# Fitting a nanobody to an acidic face of a dehydrogenase

How does a binder grip a surface crowded with carboxylates? This site on a dehydrogenase combines helices, where aspartates and glutamates mingle with hydrophobic side chains, with a very acidic loop. Burying those charges strips away their water, and an interface has to repay that cost.

Target sequence: MSTDPRVALSVLISCLEEHLSAVAANRGARDASVSAAFLAVADSYEEYEDALYESYAEFLPLTVADEDDDDDPYDPDGLNDGGGN

Starting nanobody (VHH): QVQLQESGGGLVQAGGSLRLSCAASGRTDGLRKMGWFRQAPGKEREFVAAVNLKGGTTYYADSVKGRFTISRDNAKNTVFLQMNSLKPEDTAVYYCAGRVLTLSSEFRGWREYWGKGTQVTVSS

The two are predicted to dock like this:
Amino acid sequence: MSTDPRVALSVLISCLEEHLSAVAANRGARDASVSAAFLAVADSYEEYEDALYESYAEFLPLTVADEDDDDDPYDPDGLNDGGGN
Amino acid sequence: QVQLQESGGGLVQAGGSLRLSCAASGRTDGLRKMGWFRQAPGKEREFVAAVNLKGGTTYYADSVKGRFTISRDNAKNTVFLQMNSLKPEDTAVYYCAGRVLTLSSEFRGWREYWGKGTQVTVSS
């Protein structure tokens, strides 16, 4: 089922605002309300990502590549070269 | 940490088919998306296909649309890439990738994990 990208974007924006509010009121970064708001941002981001692709064949940026081995020009992104076989 | 293991690569004649598999193991509780990238010698790694593991939305690069199909077995954290009507330009190392949402007291965010790759060679 296709979600309108405008609707999905509106939900993401609301989730971001709620996350900021939870952080600002927060009694610790591990507060359950902050964690729940963080998950809602992640979920709504993915829904917007899917909606954008379904409607326009357009992508959003993915998370930065693996933190410890992406600089090897011989083995990009930390994978062995043709050694998958 | 998540480990991704590809299988199913090999040598095939143009017009043929191959089916790649990628199994995720380890700490897979935050795994949200899996997909395939490929890299031919001397070229940059390029996106091939992906699937959202929650809603099932599938993504394809224009160059493979209509020929390749990504599918999943959520019970086993495994995705498959059915590659039909293969062409010599599909020759590459195919990498499985997984996107994981981590929610721990030490880190919150997305992480990407990559398999070691499997060679696909399409001869004319």

Every effect on binding described here came from a computed interface score rather than an experiment, and the structures were computed too. Numbering runs sequentially along each chain, not by an antibody scheme. All swaps were in the binder, each made on the running best, and target residues are labeled as such.

## Trial 1: Arg32Tyr

This CDR1 swap ranked lower than the starting design. Arg32 had formed salt bridges with target Asp43 and Glu46 while lying against the latter. The variant could not be placed reliably, but a neutral tyrosine plausibly lacked the charge that this acidic pair called for.

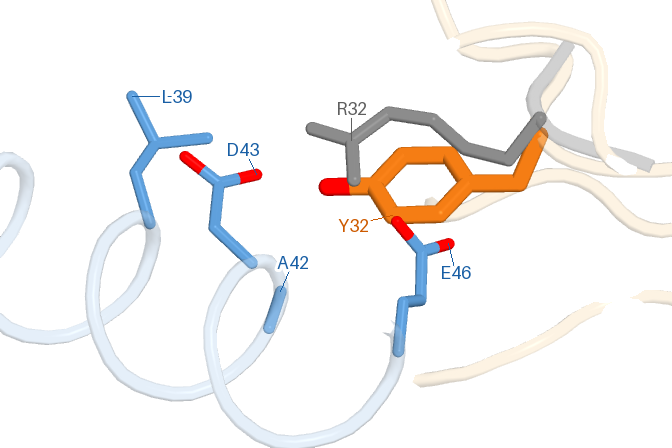
Arg32Tyr, laid onto the earlier pose near target Asp43 and Glu46, with the old side chain gray, the new one orange and target residues blue. Throughout, dashed lines are the polar contacts of just the one model drawn; the text counts only contacts that most of the models share.

## Trial 2: Arg111Tyr

The ranking stayed about level, and the starting design was retained. Arg111, in CDR3, had no consistent target partner, so there was probably little to lose. The variant's binding position was uncertain, however.

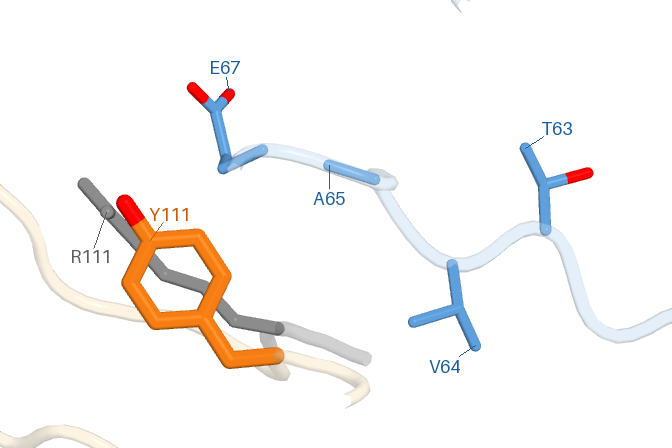
Arg111Tyr near target Thr63, Val64, Ala65 and Glu67.

## Trial 3: Glu112Asn

The modelled interface improved, making this the running best. Glu112, in CDR3, had only grazed target Thr63, Val64 and Ala65. In a shifted pose, asparagine rested against target Val64 and Leu79 and hydrogen-bonded to Asp66. Removing a negative charge beside the acidic loop likely helped.

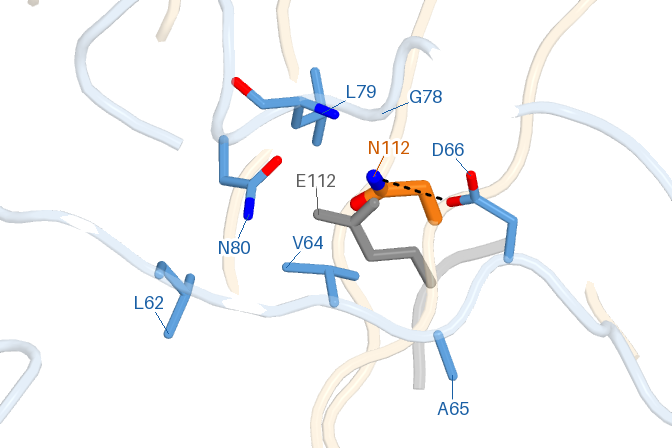
Glu112Asn near target Val64, Asp66 and Leu79.

## Trial 4: Trp110Phe + Arg111Tyr

This CDR3 pair was roughly neutral by the score and was not kept. Trp110 had touched target Ala42, Tyr45, Glu46, Leu62 and Val64, hydrogen-bonding to Glu46 and, backbone to backbone, to Ala65. Phenylalanine retained only the packing against Ala42, Tyr45 and Glu46.

Position 111 went from contacting target Ala65 to brushing Gly83. The binder also moved, bringing its Arg108 against target Ala29, which may have offset some of the losses.

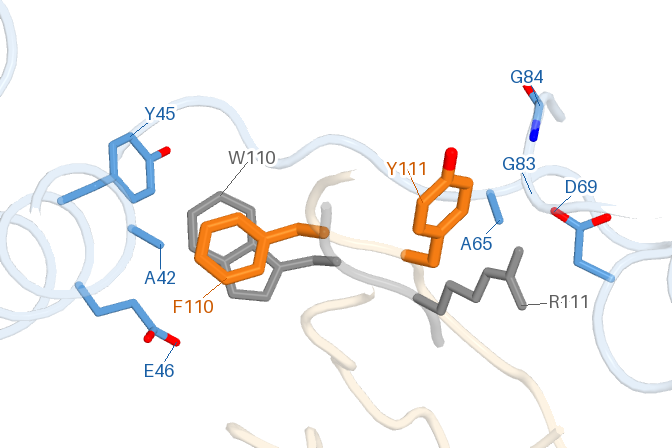
Trp110Phe + Arg111Tyr near target Ala42, Tyr45, Glu46, Ala65 and Gly83.

## Trial 5: Trp110Phe + Asn112Met

The score hardly moved, so the running best stood. In an altered pose, Phe110 touched just target Tyr45 and Glu46. Met112 kept target Val64 but lost Leu79 and the hydrogen bond to Asp66. The contacts do not explain why these losses cost so little.

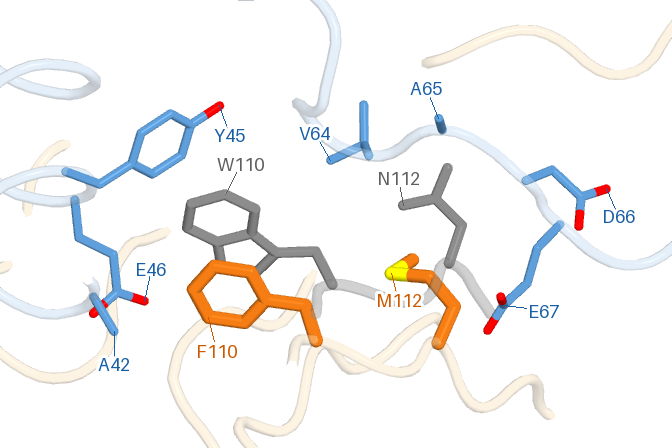
Trp110Phe + Asn112Met near target Tyr45, Glu46, Val64 and Asp66.

## Trial 6: Met34Glu

The variant was expected to be a weaker binder and was dropped. Met34, in CDR1, had merely skimmed target Asn85, and the variant gave no dependable pose. This position usually points into a nanobody's core, so a buried charge may have unsettled the fold.

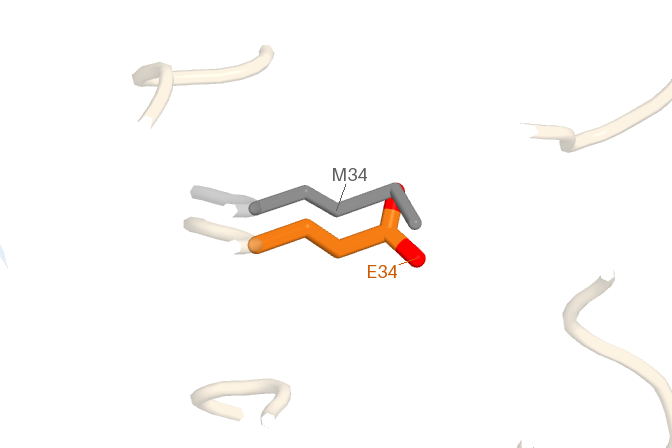
Met34Glu, with no target residue close enough to be drawn.

## Trial 7: Arg99Gly

This swap was computed to be unfavorable and was discarded. Arg99, at the base of CDR3, had paired with target Glu49 and leaned on Leu62. The variant's placement was unresolved, but glycine could supply neither the charge nor the reach for those contacts.

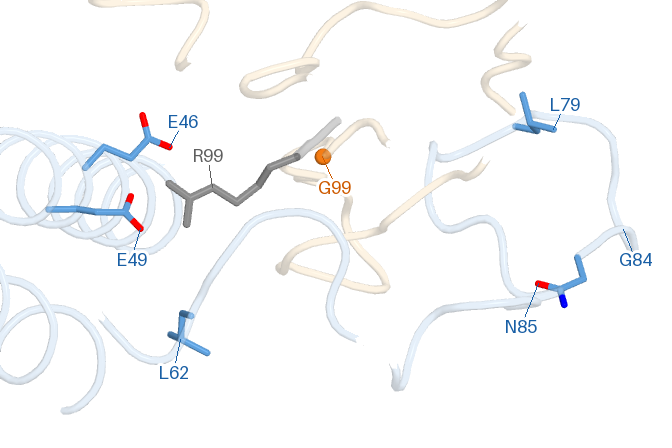
Arg99Gly near target Glu46, Glu49 and Leu62.

## Trial 8: Thr57Val + Asn112Ser

The pair was superior by the score and became the running best. In CDR2, Thr57 had rested on target Asp50, and the similarly shaped but nonpolar valine covered Glu54 as well. Ser112 gave up asparagine's packing and hydrogen bond, only skirting target Val64 and nearby aspartates.

As the pose adjusted, binder Tyr59 gained hydrogen bonds to the backbone of target Glu49 and Asp50, and binder Arg99 reached target Val64. Binder Trp110 lost its contact with target Tyr45 and its hydrogen bond to Glu46. Better overall seating may explain the gain, but neither swap could be credited alone.

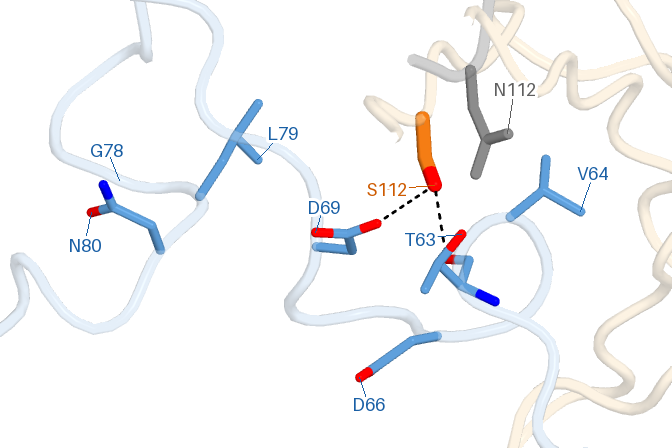
Asn112Ser near target Val64, Asp66, Asp69 and Leu79.

## Trial 9: Tyr59His + Arg108Ser

The modelled interface deteriorated sharply, and both swaps were dropped. Tyr59, in CDR2, had hydrogen-bonded to target Asp50 and the backbone of Glu49 and Asp50, while nestling against Tyr53 and Phe59. Arg108, in CDR3, had lain on target Phe38. Shorter side chains could have weakened both patches, though no trustworthy pose emerged to show it.

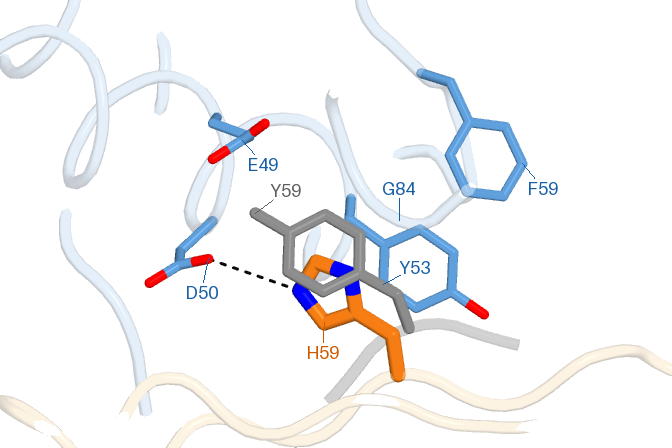
Tyr59His near target Glu49, Asp50, Tyr53 and Phe59.

## Trial 10: Arg32Tyr + Lys33Thr

This CDR1 pair ranked far lower and was rejected. It removed the salt bridges from Arg32 to target Asp43 and Glu46 and from Lys33 to target Glu49, and left the pose undetermined. The drop exceeded that of Arg32Tyr alone, hinting that the lysine mattered too, although the background had changed.

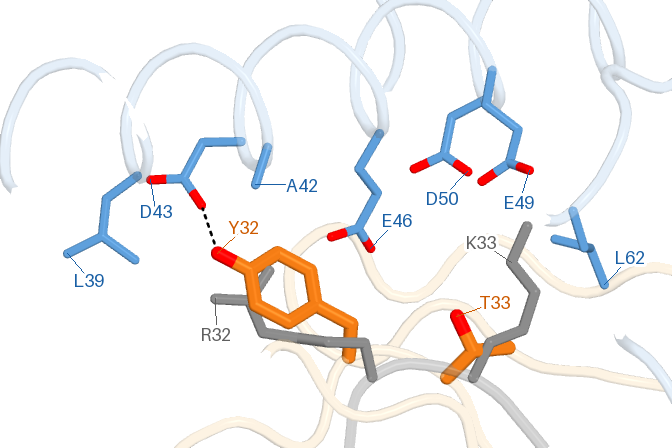
Arg32Tyr + Lys33Thr near target Asp43, Glu46 and Glu49.

## Trial 11: Arg99Asn + Trp110Ala

The result was greatly inferior by the score and was not kept. Arg99 had bridged target Glu46 and Glu49 and touched Val64, while Trp110 had covered target Ala42 and Glu46. No reliable complex was obtained. Losing a charge and a large ring together probably deprived CDR3 of its hold on the helix.

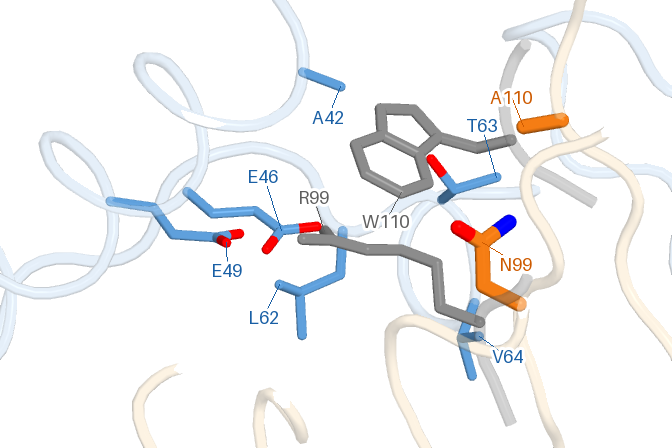
Arg99Asn + Trp110Ala near target Ala42, Glu46, Glu49 and Val64.

## Trial 12: Trp110Tyr

Expected to be a stronger binder, this variant took over as the running best. Tyrosine gave up tryptophan's contact with target Ala42, but stayed against Glu46 and hydrogen-bonded to it. Binder Arg108 also gained a hydrogen bond to target Ser35.

Against that, binder Arg99 lost its salt bridge to target Glu46, and binder Glu44 approached the like-charged target Glu67. A phenolic hydroxyl suits a carboxylate and may have tipped the balance, though trial 8 had improved despite losing a hydrogen bond here.

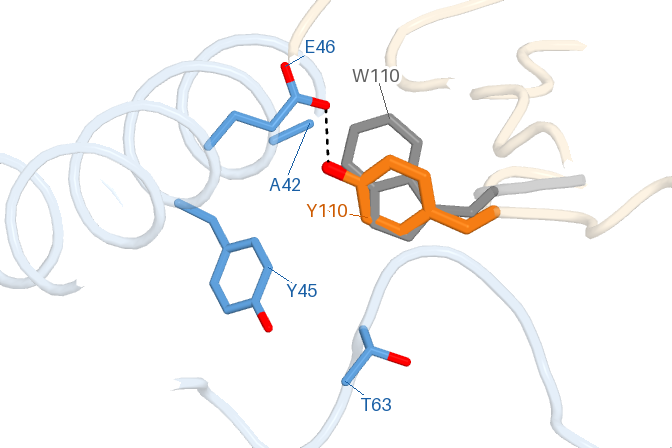
Trp110Tyr near target Ala42, Tyr45 and Glu46.

## Trial 13: Gly55Ser + Arg108His

The pair was computed to be favorable, and both swaps were carried forward. In CDR2, Ser55 hydrogen-bonded to target Asp50, where glycine had made no lasting contact. His108 kept arginine's hydrogen bond to target Ser35 and contact with Phe38, while fitting against Arg30, Val34 and Ser35.

Nearby, binder Leu103 met target Leu39, and the backbone of binder Ser105 hydrogen-bonded to target Arg30. A compact, mostly neutral ring plausibly suited this less acidic patch, but the two swaps' contributions were not separated.

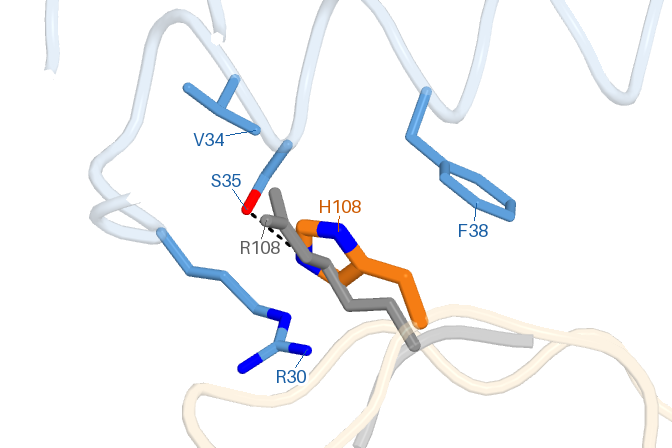
Arg108His near target Arg30, Val34, Ser35 and Phe38.

## Trial 14: Asn52Arg + His108Trp

This combination ranked much lower and was set aside. In CDR2, Arg52 traded asparagine's hydrogen bond to target Asp50 for salt bridges to Glu49 and Asp50, also touching Glu46. Trp108 kept histidine's packing but lost the hydrogen bond to target Ser35.

The binder shifted, its Arg99 releasing target Glu49 and the Leu62 backbone, and its Phe37 leaving target Val64. Either bulky replacement might have displaced it, and Arg52 may have competed with Arg99.

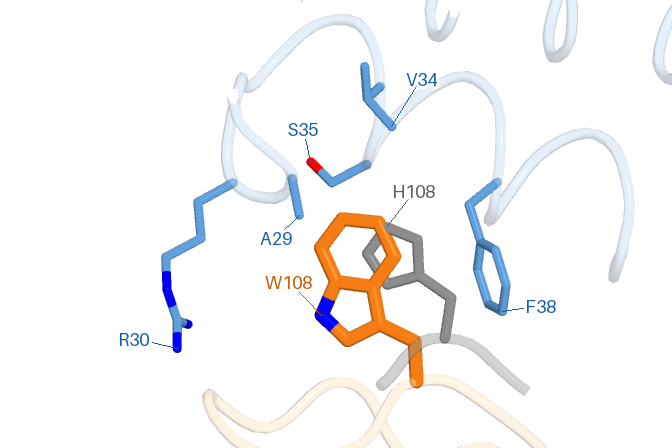
His108Trp near target Arg30, Val34, Ser35 and Phe38.

## Trial 15: Tyr59His

On its own, this swap was far inferior by the score, so tyrosine stayed. Histidine still hydrogen-bonded to target Asp50 and touched Tyr53 and Phe59. However, it lost the packing against target Glu49 and the hydrogen bonds to the Glu49 and Asp50 backbone. Tyrosine's longer reach therefore seemed important, and its loss could account for much of trial 9.

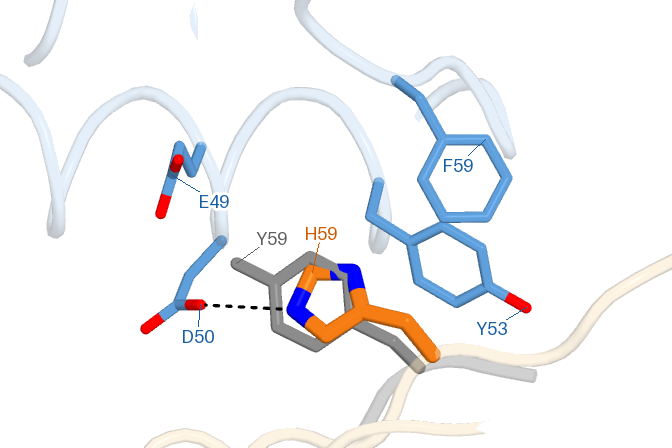
Tyr59His near target Glu49, Asp50, Tyr53 and Phe59.

## Trial 16: Arg99Tyr + Arg111Lys

The modelled interface deteriorated, leaving the running best in place. Tyr99 only brushed target Thr63, forfeiting arginine's salt bridge to Glu49, hydrogen bond to the Leu62 backbone and contact with Val64. Lys111 found no steady partner, but Arg111 had scarcely reached target Asp69.

With the pose displaced, binder Phe37, Tyr110 and Trp114 lost their packing against target Val64, Glu46 and Ala65, respectively. Given trials 2 and 7, position 99 was the likelier cause.

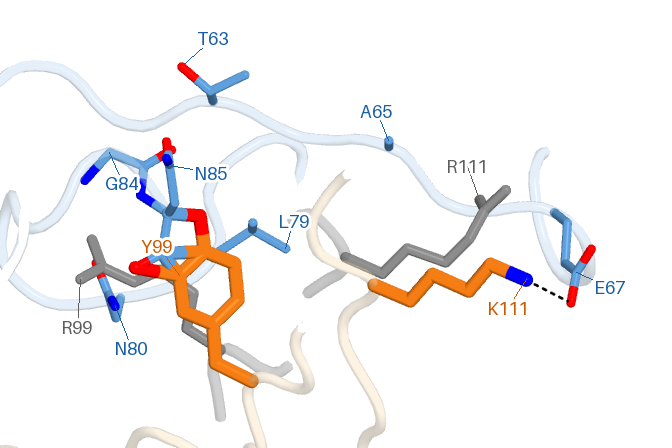
Arg99Tyr + Arg111Lys near target Thr63, Ala65 and Glu67.

## Trial 17: Asn52Arg + Val57Ser

The variant was expected to be a much weaker binder and was not adopted. Arg52 replaced asparagine's hydrogen bond with salt bridges to target Glu46, Glu47 and Asp50. Ser57 hydrogen-bonded to target Asp50 but lost valine's packing there and on Glu54. Binder Tyr59 also lost its hydrogen bond to the target Glu49 backbone. The new charge pairs apparently could not compensate for a disturbed CDR2 fit, though neither swap was isolated.

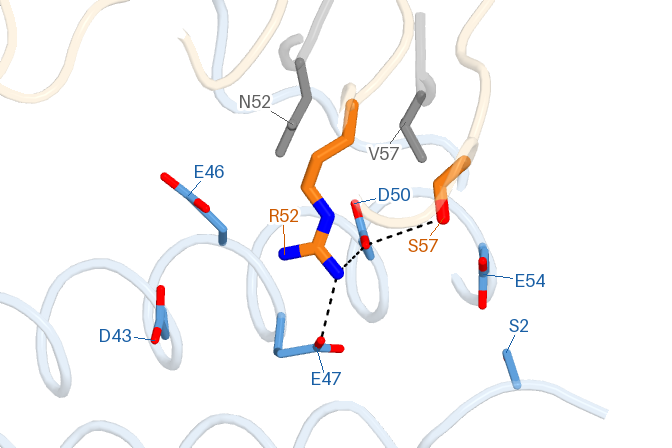
Asn52Arg + Val57Ser near target Glu46, Glu47, Asp50 and Glu54.

## What this target wants from a binder

The overall best came from trial 13 and carried Gly55Ser + Thr57Val + Arg108His + Trp110Tyr + Glu112Ser. It ranked far higher than the start, with a confidently predicted interface.

Final sequence: QVQLQESGGGLVQAGGSLRLSCAASGRTDGLRKMGWFRQAPGKEREFVAAVNLKSGVTYYADSVKGRFTISRDNAKNTVFLQMNSLKPEDTAVYYCAGRVLTLSSEFHGYRSYWGKGTQVTVSS

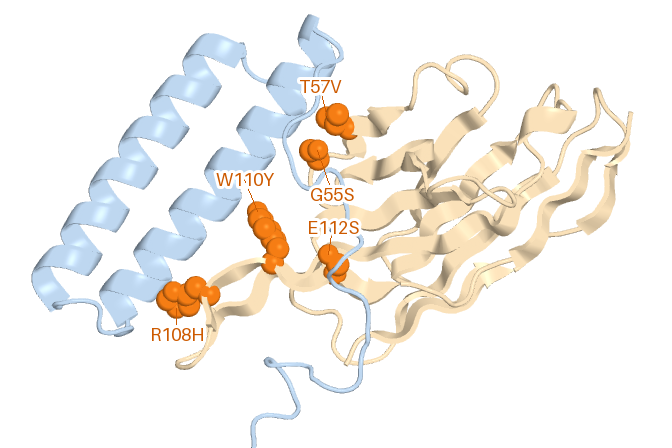
The final complex, with the target pale blue, the binder pale orange and side chains that differ from the start as orange spheres.

The predictions favor long, positive side chains at particular binder positions: Arg32 facing target Asp43 and Glu46, and Arg99 and probably Lys33 facing target Glu49. Around target Asp50, they favor a close, neutral fit, with Tyr59 reaching the helix backbone, Asn52 and Ser55 supplying hydrogen bonds, and Val57 packing alongside.

In CDR3, the preferred design placed Leu101, Leu103 and His108 around target Phe38, and Tyr110 on target Glu46. Neutral Ser112 joined framework Phe37, Phe47 and Trp114 along the target loop from Phe59 to Ala65. Position 111 appeared to contribute little.

The predictions argue against glutamate at binder positions 34 or 112, histidine at 59, and removing the charges at 32 or 99. They also caution against adding arginine simply because the target is acidic: both Arg52 variants made new salt bridges, yet ranked far lower.